Client: An arginine stands out among the largely nonpolar helical residues at this site on my target, a GYD domain-containing protein from Trebonia sp.

The target sequence is: MSTYLYHLVQTPATLAKLIAAPEDRRQTIEPIYKAVGGSVLGFWYGVGGTDVYVLGDLPDDVVATALATRVTSSGAFSSVTTTKLLTVADMLTALGGSAATAAYRAPGEPA

My starting design, a 74-residue minibinder, is: DIEWIKKQAEEHPDISYVDIIMGVIILTEAAYEKGYPDATFTLKPLKDGSAELSASYGNEEDTLILPKKKKSNQ

Computed backbone of the complex, before any changes:
């Protein structure tokens, strides 16, 4: 289980359809996340309404990519970007691994 | 459910994990368009090595055929 942020840019055609028939897109996507073992943590629009941000948990990178490619193939968005996020704990673990560089010293200097 | 999907991929080695995921996504979208936020899934192998993925919701059933994995000689 990992956390992913999608950034989607709606086309003018998609916005025109949503103006004609407004819908709650968070409610549309929540069942899809659930069906693949994930959950939606947040759903936002950028001011202006063209940008969509979806934060959610998904089981792995393959599931996250399958969802992203399905969304991209719909033609509703001019851009779909997927960002896999680290927790603070993940980052602290990574920083602990970099402690080997703290042992690095110039040639001829003591440890 | 991801555990159900993983189990299907293990029990049906001729059907790819990614194709099961995509089929679940497609049928979930279709169920939602008809006003059903949840569906129950079944996967049934066919004689030719393909499989029938079915979603049940309300009094309806929707079905997709998932292809048999291509053998790789590479």
């Amino acid at each position: 289980m990992s956390t992913y942020l999608y950034h989607l840019v709606q086309t003018p055609a998609t916005l025109a359809k949503l103006i004609a028939a407004p819908e709650d897109r968070r409610q549309t996507i929540e069942p899809i996340y659930k069906a693949v073992g994930g959950s939606v943590l947040g759903f936002w629009y950028g001011v202006g309404g063209t940008d969509v941000y979806v934060l959610g948990d998904l089981p792995d990178d393959v599931v996250a990519t399958a969802l992203a490619t399905r969304v991209t193939s719909s033609g509703a968005f001019s851009s779909v970007t997927t960002t896999k996020l680290l927790t603070v704990a993940d980052m602290l673990t990574a920083l602990g691994g970099s402690a080997a560089t703290a042992a690095y010293r110039a040639p001829g200097e003591p440890a | 459910d991801i555990e159900w999907i993983k189990k299907q991929a293990e029990e049906h080695p001729d059907i790819s994990y990614v194709d099961i995921i995509m089929g679940v996504i497609i049928l979930t979208e279709a169920a939602y368009e008809k006003g059903y936020p949840d569906a129950t899934f079944t996967l049934k192998p066919l004689k030719d090595g393909s499989a029938e993925l079915s979603a049940s919701y309300g009094n309806e059933e929707d079905t997709l055929i998932l292809p048999k994995k291509k053998k790789s000689n590479q």

Consultant: That is the target's R70. The binder's second helix lies against it and the neighbouring hydrophobic surface, including target I32, A35, V36 and V63. Every structure and outcome here is a computed prediction, untested by experiment. Each mutant is built on and compared with the incumbent, the best design so far.

Client: True or false: with I5L, the binder no longer binds as well as the starting design.

Consultant: False; it is predicted to bind about as well. In the binder's first helix, I5 only grazes target A35 and V36, while leucine rests against V36. Binder I25 gains contact with target L67, but binder I2 loses target G37. These shifts may cancel, and I5 stays.

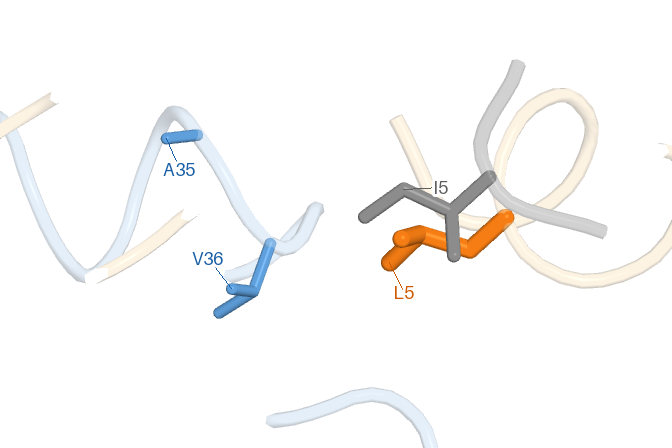
I5L beside target A35 and V36, with the old side chain gray, the new one orange and target residues blue. Dashes in these pictures mark polar contacts in a single prediction; some don't hold up in repeat predictions, and the text doesn't count them.

Client: Could you say whether the binder attaches better after T28S?

Consultant: No, it is predicted to attach less well. The binder's T28, in the second helix, sits against target P31, I32 and A35. With serine, no reliable bound arrangement emerges. Serine keeps the hydroxyl but lacks the methyl group, which probably helps cover that nonpolar patch.

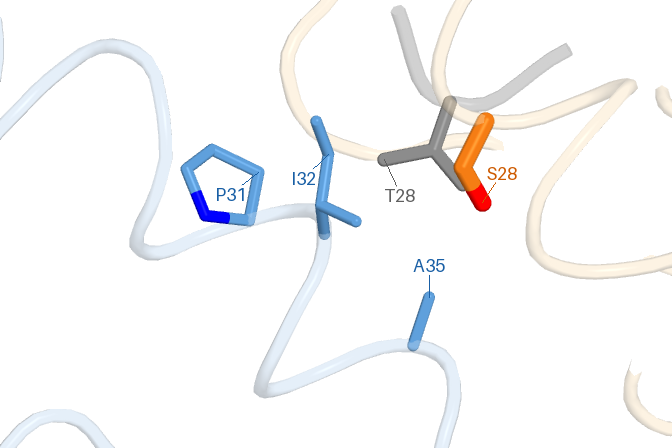
The binder's T28S edit with target P31, I32 and A35.

Client: Does D1F do anything to binding at all?

Consultant: Yes, it weakens predicted binding. D1, at the binder's amino terminus, makes a backbone-to-backbone hydrogen bond with target A35, and the mutant cannot be placed with confidence. Phenylalanine has the same backbone atoms, so that contact does not explain the loss.

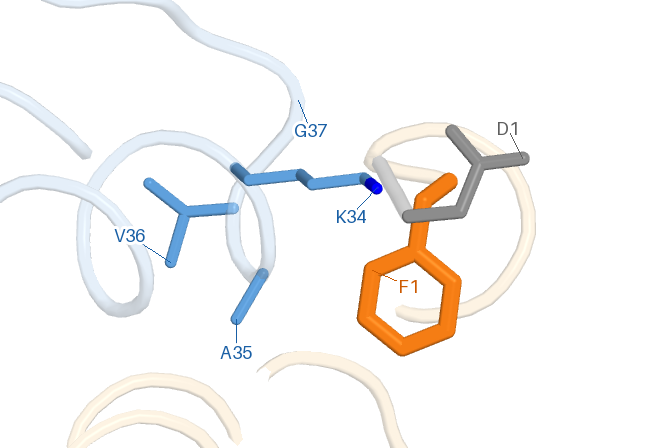
D1F with target K34, A35, V36 and G37.

Client: Say what I25T does to the interaction with the target.

Consultant: It loosens the modelled interaction. Binder I25 lies midway along the second helix, against target I32 and V36, and threonine leaves the binding position uncertain. A shorter side chain bearing a hydroxyl is likely a poor partner for those hydrocarbon groups.

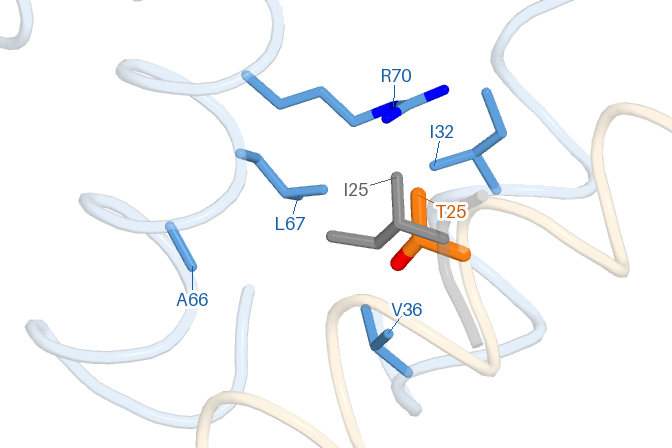
I25T among target I32, V36, A66, L67 and R70.

Client: What would you expect E29Y to do to binding strength, if anything?

Consultant: I would expect it to weaken binding. A helical turn further on, binder E29 touches target I32 and forms a salt bridge with R70. The tyrosine mutant has no dependable fit, plausibly because a bulky, neutral ring cannot replace that charge pairing.

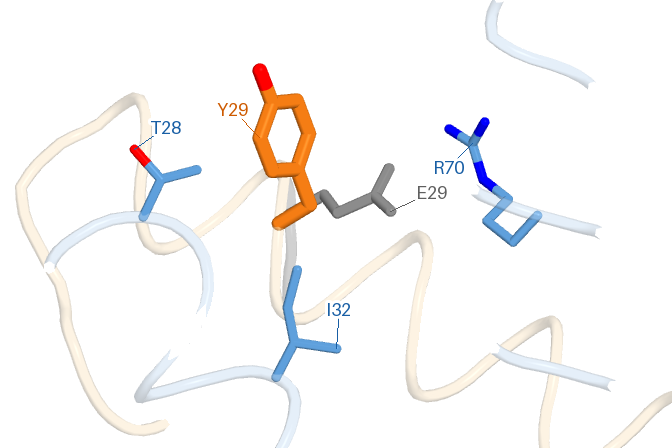
E29Y with target T28, I32 and R70.

Client: What do V18I and E29D together do to binding?

Consultant: They weaken predicted binding. Binder V18, early in the second helix, skims target V62, and E29 reaches target I32 and R70; after the edits, the complex is uncertain. Aspartate keeps the charge but may fall short, or isoleucine may crowd its surroundings. The pair cannot separate these possibilities, and the starting design remains the incumbent.

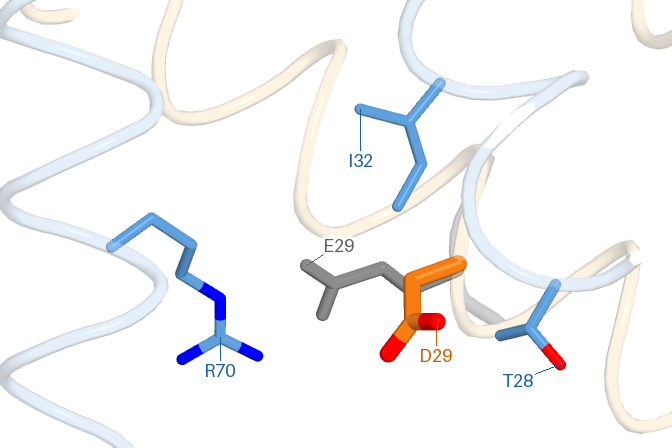
E29D with target T28, I32 and R70.

Client: True or false: with K47D, the binder no longer binds as well as the incumbent.

Consultant: False; it is now predicted to bind better. Binder position 47 lies in a loop, and neither lysine nor aspartate keeps steady contact with the target. Reversing the charge might act at a distance or affect the loop, but the contacts offer no explanation. K47D is carried forward.

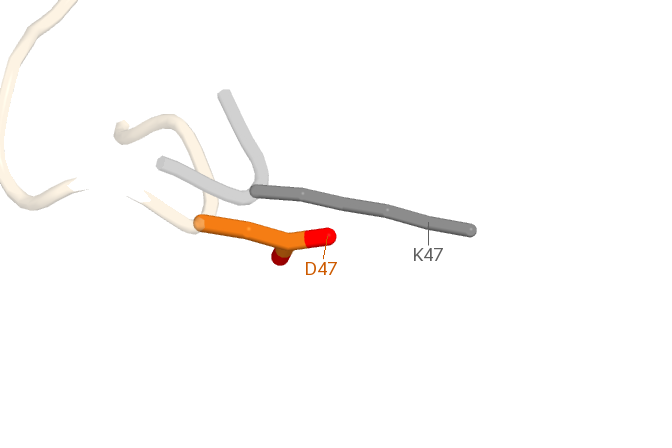
K47D, with no target residue near enough to be drawn.

Client: Does the binder attach better than before after V18A?

Consultant: Yes, it is computed to attach better. Alanine, like valine, only brushes target V62, but the binder's neighbouring Y17 now leans on target D60 as well as hydrogen-bonding to it. A smaller side chain may let this end of the helix settle. V18A joins K47D in the incumbent.

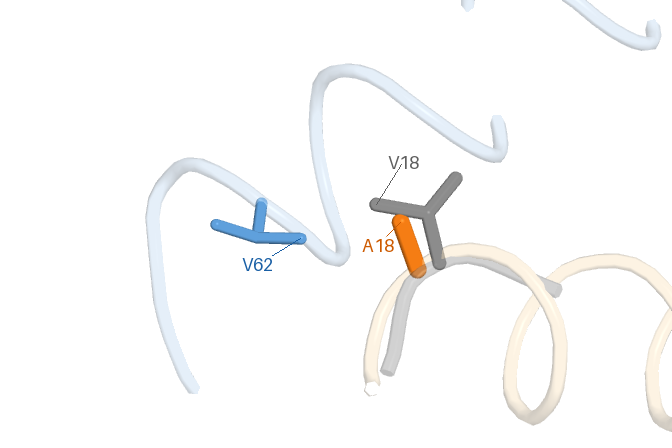
V18A beside target V62.

Client: Do E29A and Y32R together do anything to binding?

Consultant: Yes, they weaken predicted binding greatly. Alanine at binder position 29 gives up the salt bridge and packing with target R70, and scarcely reaches I32. Binder Y32, late in the second helix, lies against target Q27, T28 and P31; arginine keeps P31 and hydrogen-bonds to the backbone of Q27. That new bond apparently cannot repay the combined losses.

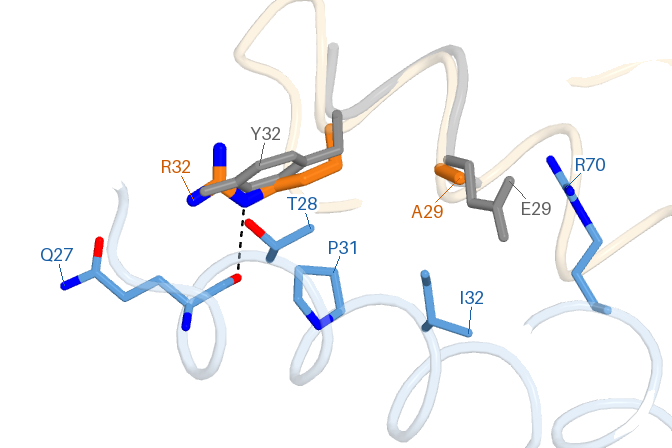
Y32R and E29A with target Q27, T28, P31, I32 and R70.

Client: Say what I26F does to the interaction.

Consultant: It loosens the predicted interaction. I26, on the binder's second helix, rests against target R70, whereas phenylalanine hardly meets it. Arginine has a hydrocarbon stem beneath its charged tip, and an aliphatic side chain may fit against it here more easily than a rigid ring.

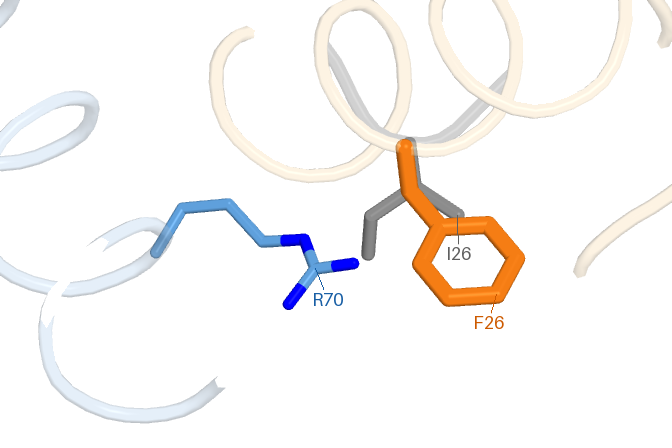
I26F beside target R70.

Client: What would you expect from E29A alone?

Consultant: Weaker binding is the prediction. Alanine still touches target I32, but both the packing and the salt bridge with R70 disappear, which supports a role for the glutamate's charge and reach. The drop is smaller than with Y32R included, suggesting that the arginine adds harm in that pairing.

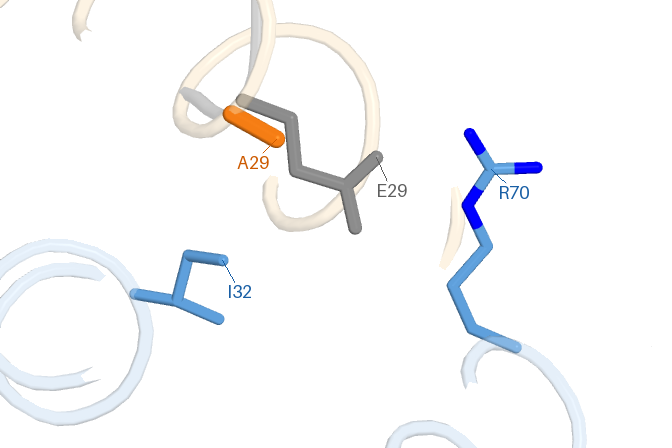
E29A with target I32 and R70.

Client: What do I21V and Y32V do to binding?

Consultant: They strengthen predicted binding greatly. In the binder's second helix, I21 contacts target V63 and A66, while valine keeps only V63. Binder V32 retains the tyrosine's contacts with target T28 and P31 but releases Q27, and the binder's loop residue P37 now meets target P31. Smaller nonpolar side chains may let the surfaces seat more closely, though neither edit can be credited alone. Both enter the incumbent.

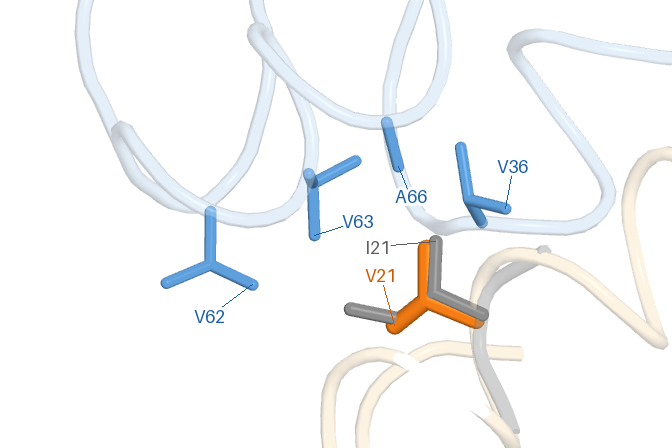
I21V with target V36, V62, V63 and A66.

Client: True or false: with I25V and I26M, the binder no longer binds as well as this incumbent.

Consultant: True, it is predicted to bind less well. Binder I25 now spans target I32, V36, A66, L67 and R70, and valine keeps only I32 and L67. Methionine at binder position 26 still lies against target R70. The thinner packing at 25 is the likelier cause, although the edits are not separated.

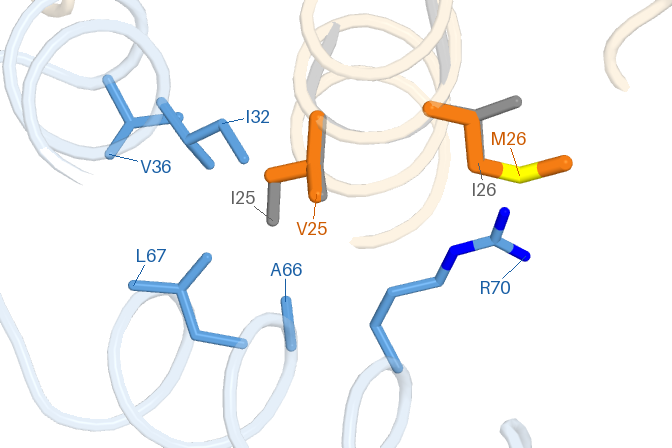
I25V and I26M with target I32, V36, A66, L67 and R70.

Client: Could you say whether it attaches better after I26D and D38W?

Consultant: No, it is modelled as attaching less well. Binder D26 keeps contact with target R70 and adds a salt bridge to it. However, tryptophan at loop position 38 forfeits the bridge to target K34 and finds no lasting partner. Binder E29 also loses its packing against target R70, and binder P37 leaves target P31. The new charge pair seems insufficient to offset these losses.

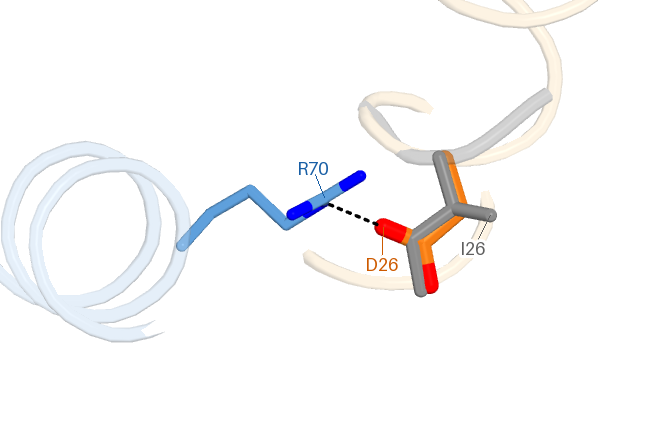
I26D beside target R70.

Client: Does V24A do anything to binding at all?

Consultant: Yes, it weakens computed binding. V24, in the binder's second helix, covers target A35; alanine loses that contact and only grazes V36. Since the target's alanine is so small, the binder probably has to supply the bulk that closes the gap.

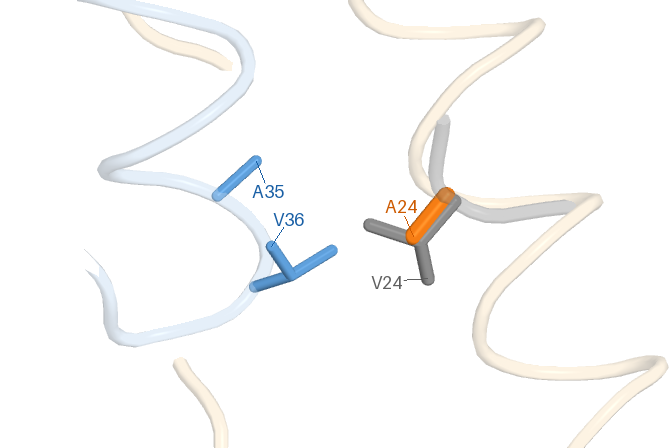
V24A with target A35 and V36.

Client: Say what D1N and V21R do to the interaction.

Consultant: They loosen the predicted interaction severely. In the incumbent, D1 bonds to the backbone of target A35 and V21 sits against target V63; the mutant has no trustworthy placement. Asparagine could preserve a backbone bond, so suspicion falls on the long, charged arginine at a nonpolar contact, though D1N may contribute.

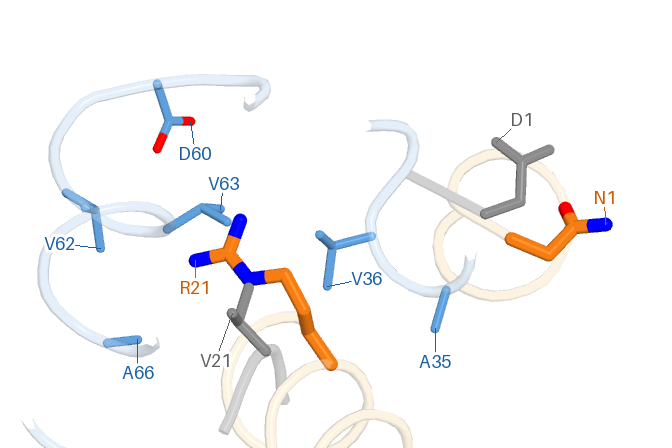
V21R and D1N with target A35, V36, D60, V62, V63 and A66.

Client: What would you expect T28K to do to binding strength?

Consultant: The expectation is weaker binding. Binder T28 now contacts target I32 and A35, and lysine adds P31. Yet binder I25 loses target I32, and binder D38 loses its salt bridge to target K34. Lysine's length and positive charge may disturb those nearby interactions, so threonine stays.

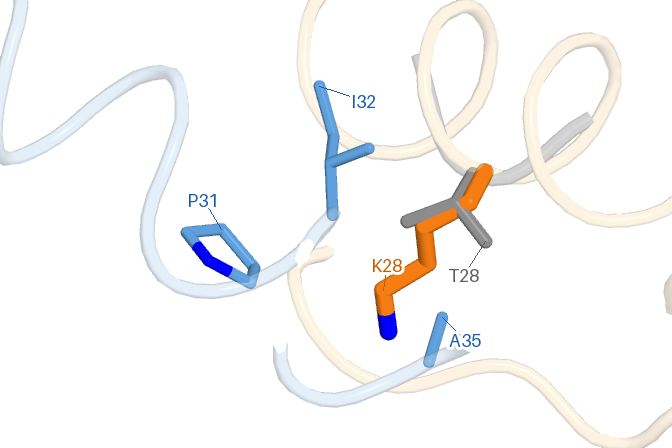
The binder's T28K edit with target P31, I32 and A35.

Client: What does I26L do to binding?

Consultant: Nothing notable; predicted binding holds steady. Leucine lies against target R70 as isoleucine does, suggesting that an aliphatic side chain of this size serves with either branching. The incumbent keeps I26.

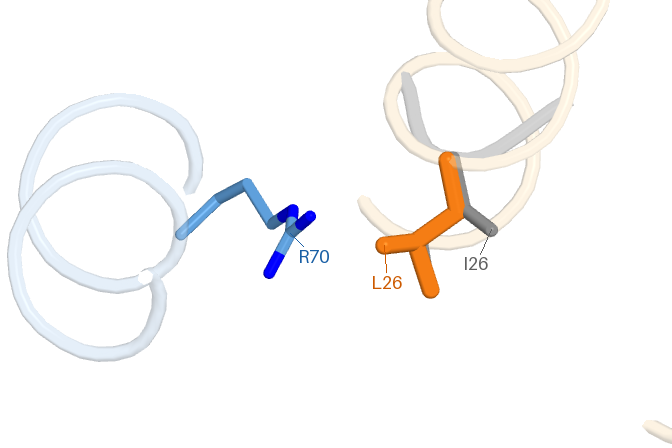
I26L beside target R70.

Client: Which design comes out best overall?

Consultant: The one carrying V18A, I21V, Y32V and K47D. It is predicted to bind far better than the start, with a confidently modelled interface.

Its sequence is: DIEWIKKQAEEHPDISYADIVMGVIILTEAAVEKGYPDATFTLKPLDDGSAELSASYGNEEDTLILPKKKKSNQ

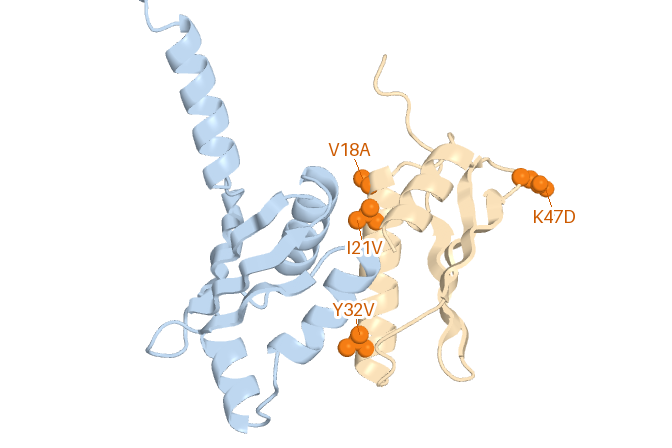
The whole final complex, with the target pale blue, the binder pale orange and the side chains that differ from the start as orange spheres.

Client: What does this target want from a binder?

Consultant: The predictions favor a helix with a compact nonpolar face. At its centre, binder I25 reaches target I32, V36, A66, L67 and R70, while binder V24 and T28 cover target A35. The target's R70 appears to want both packing and charge, supplied by binder M22, isoleucine or leucine at 26, and glutamate at 29.

Around that core, they favor alanine at binder position 18 and the pair of valines at 21 and 32, plus aspartate at 47 for reasons the contacts do not reveal. At the edges, binder Y17 hydrogen-bonds to target D60, binder D38 pairs with target K34, and binder D1 holds the backbone of target A35.

They argue against shrinking binder positions 24 or 28, making 25 smaller and polar, replacing E29, putting lysine at 28, or putting phenylalanine at 1 or 26. Arginine at 21 or 32 also looks unfavorable, though that evidence comes only from paired edits.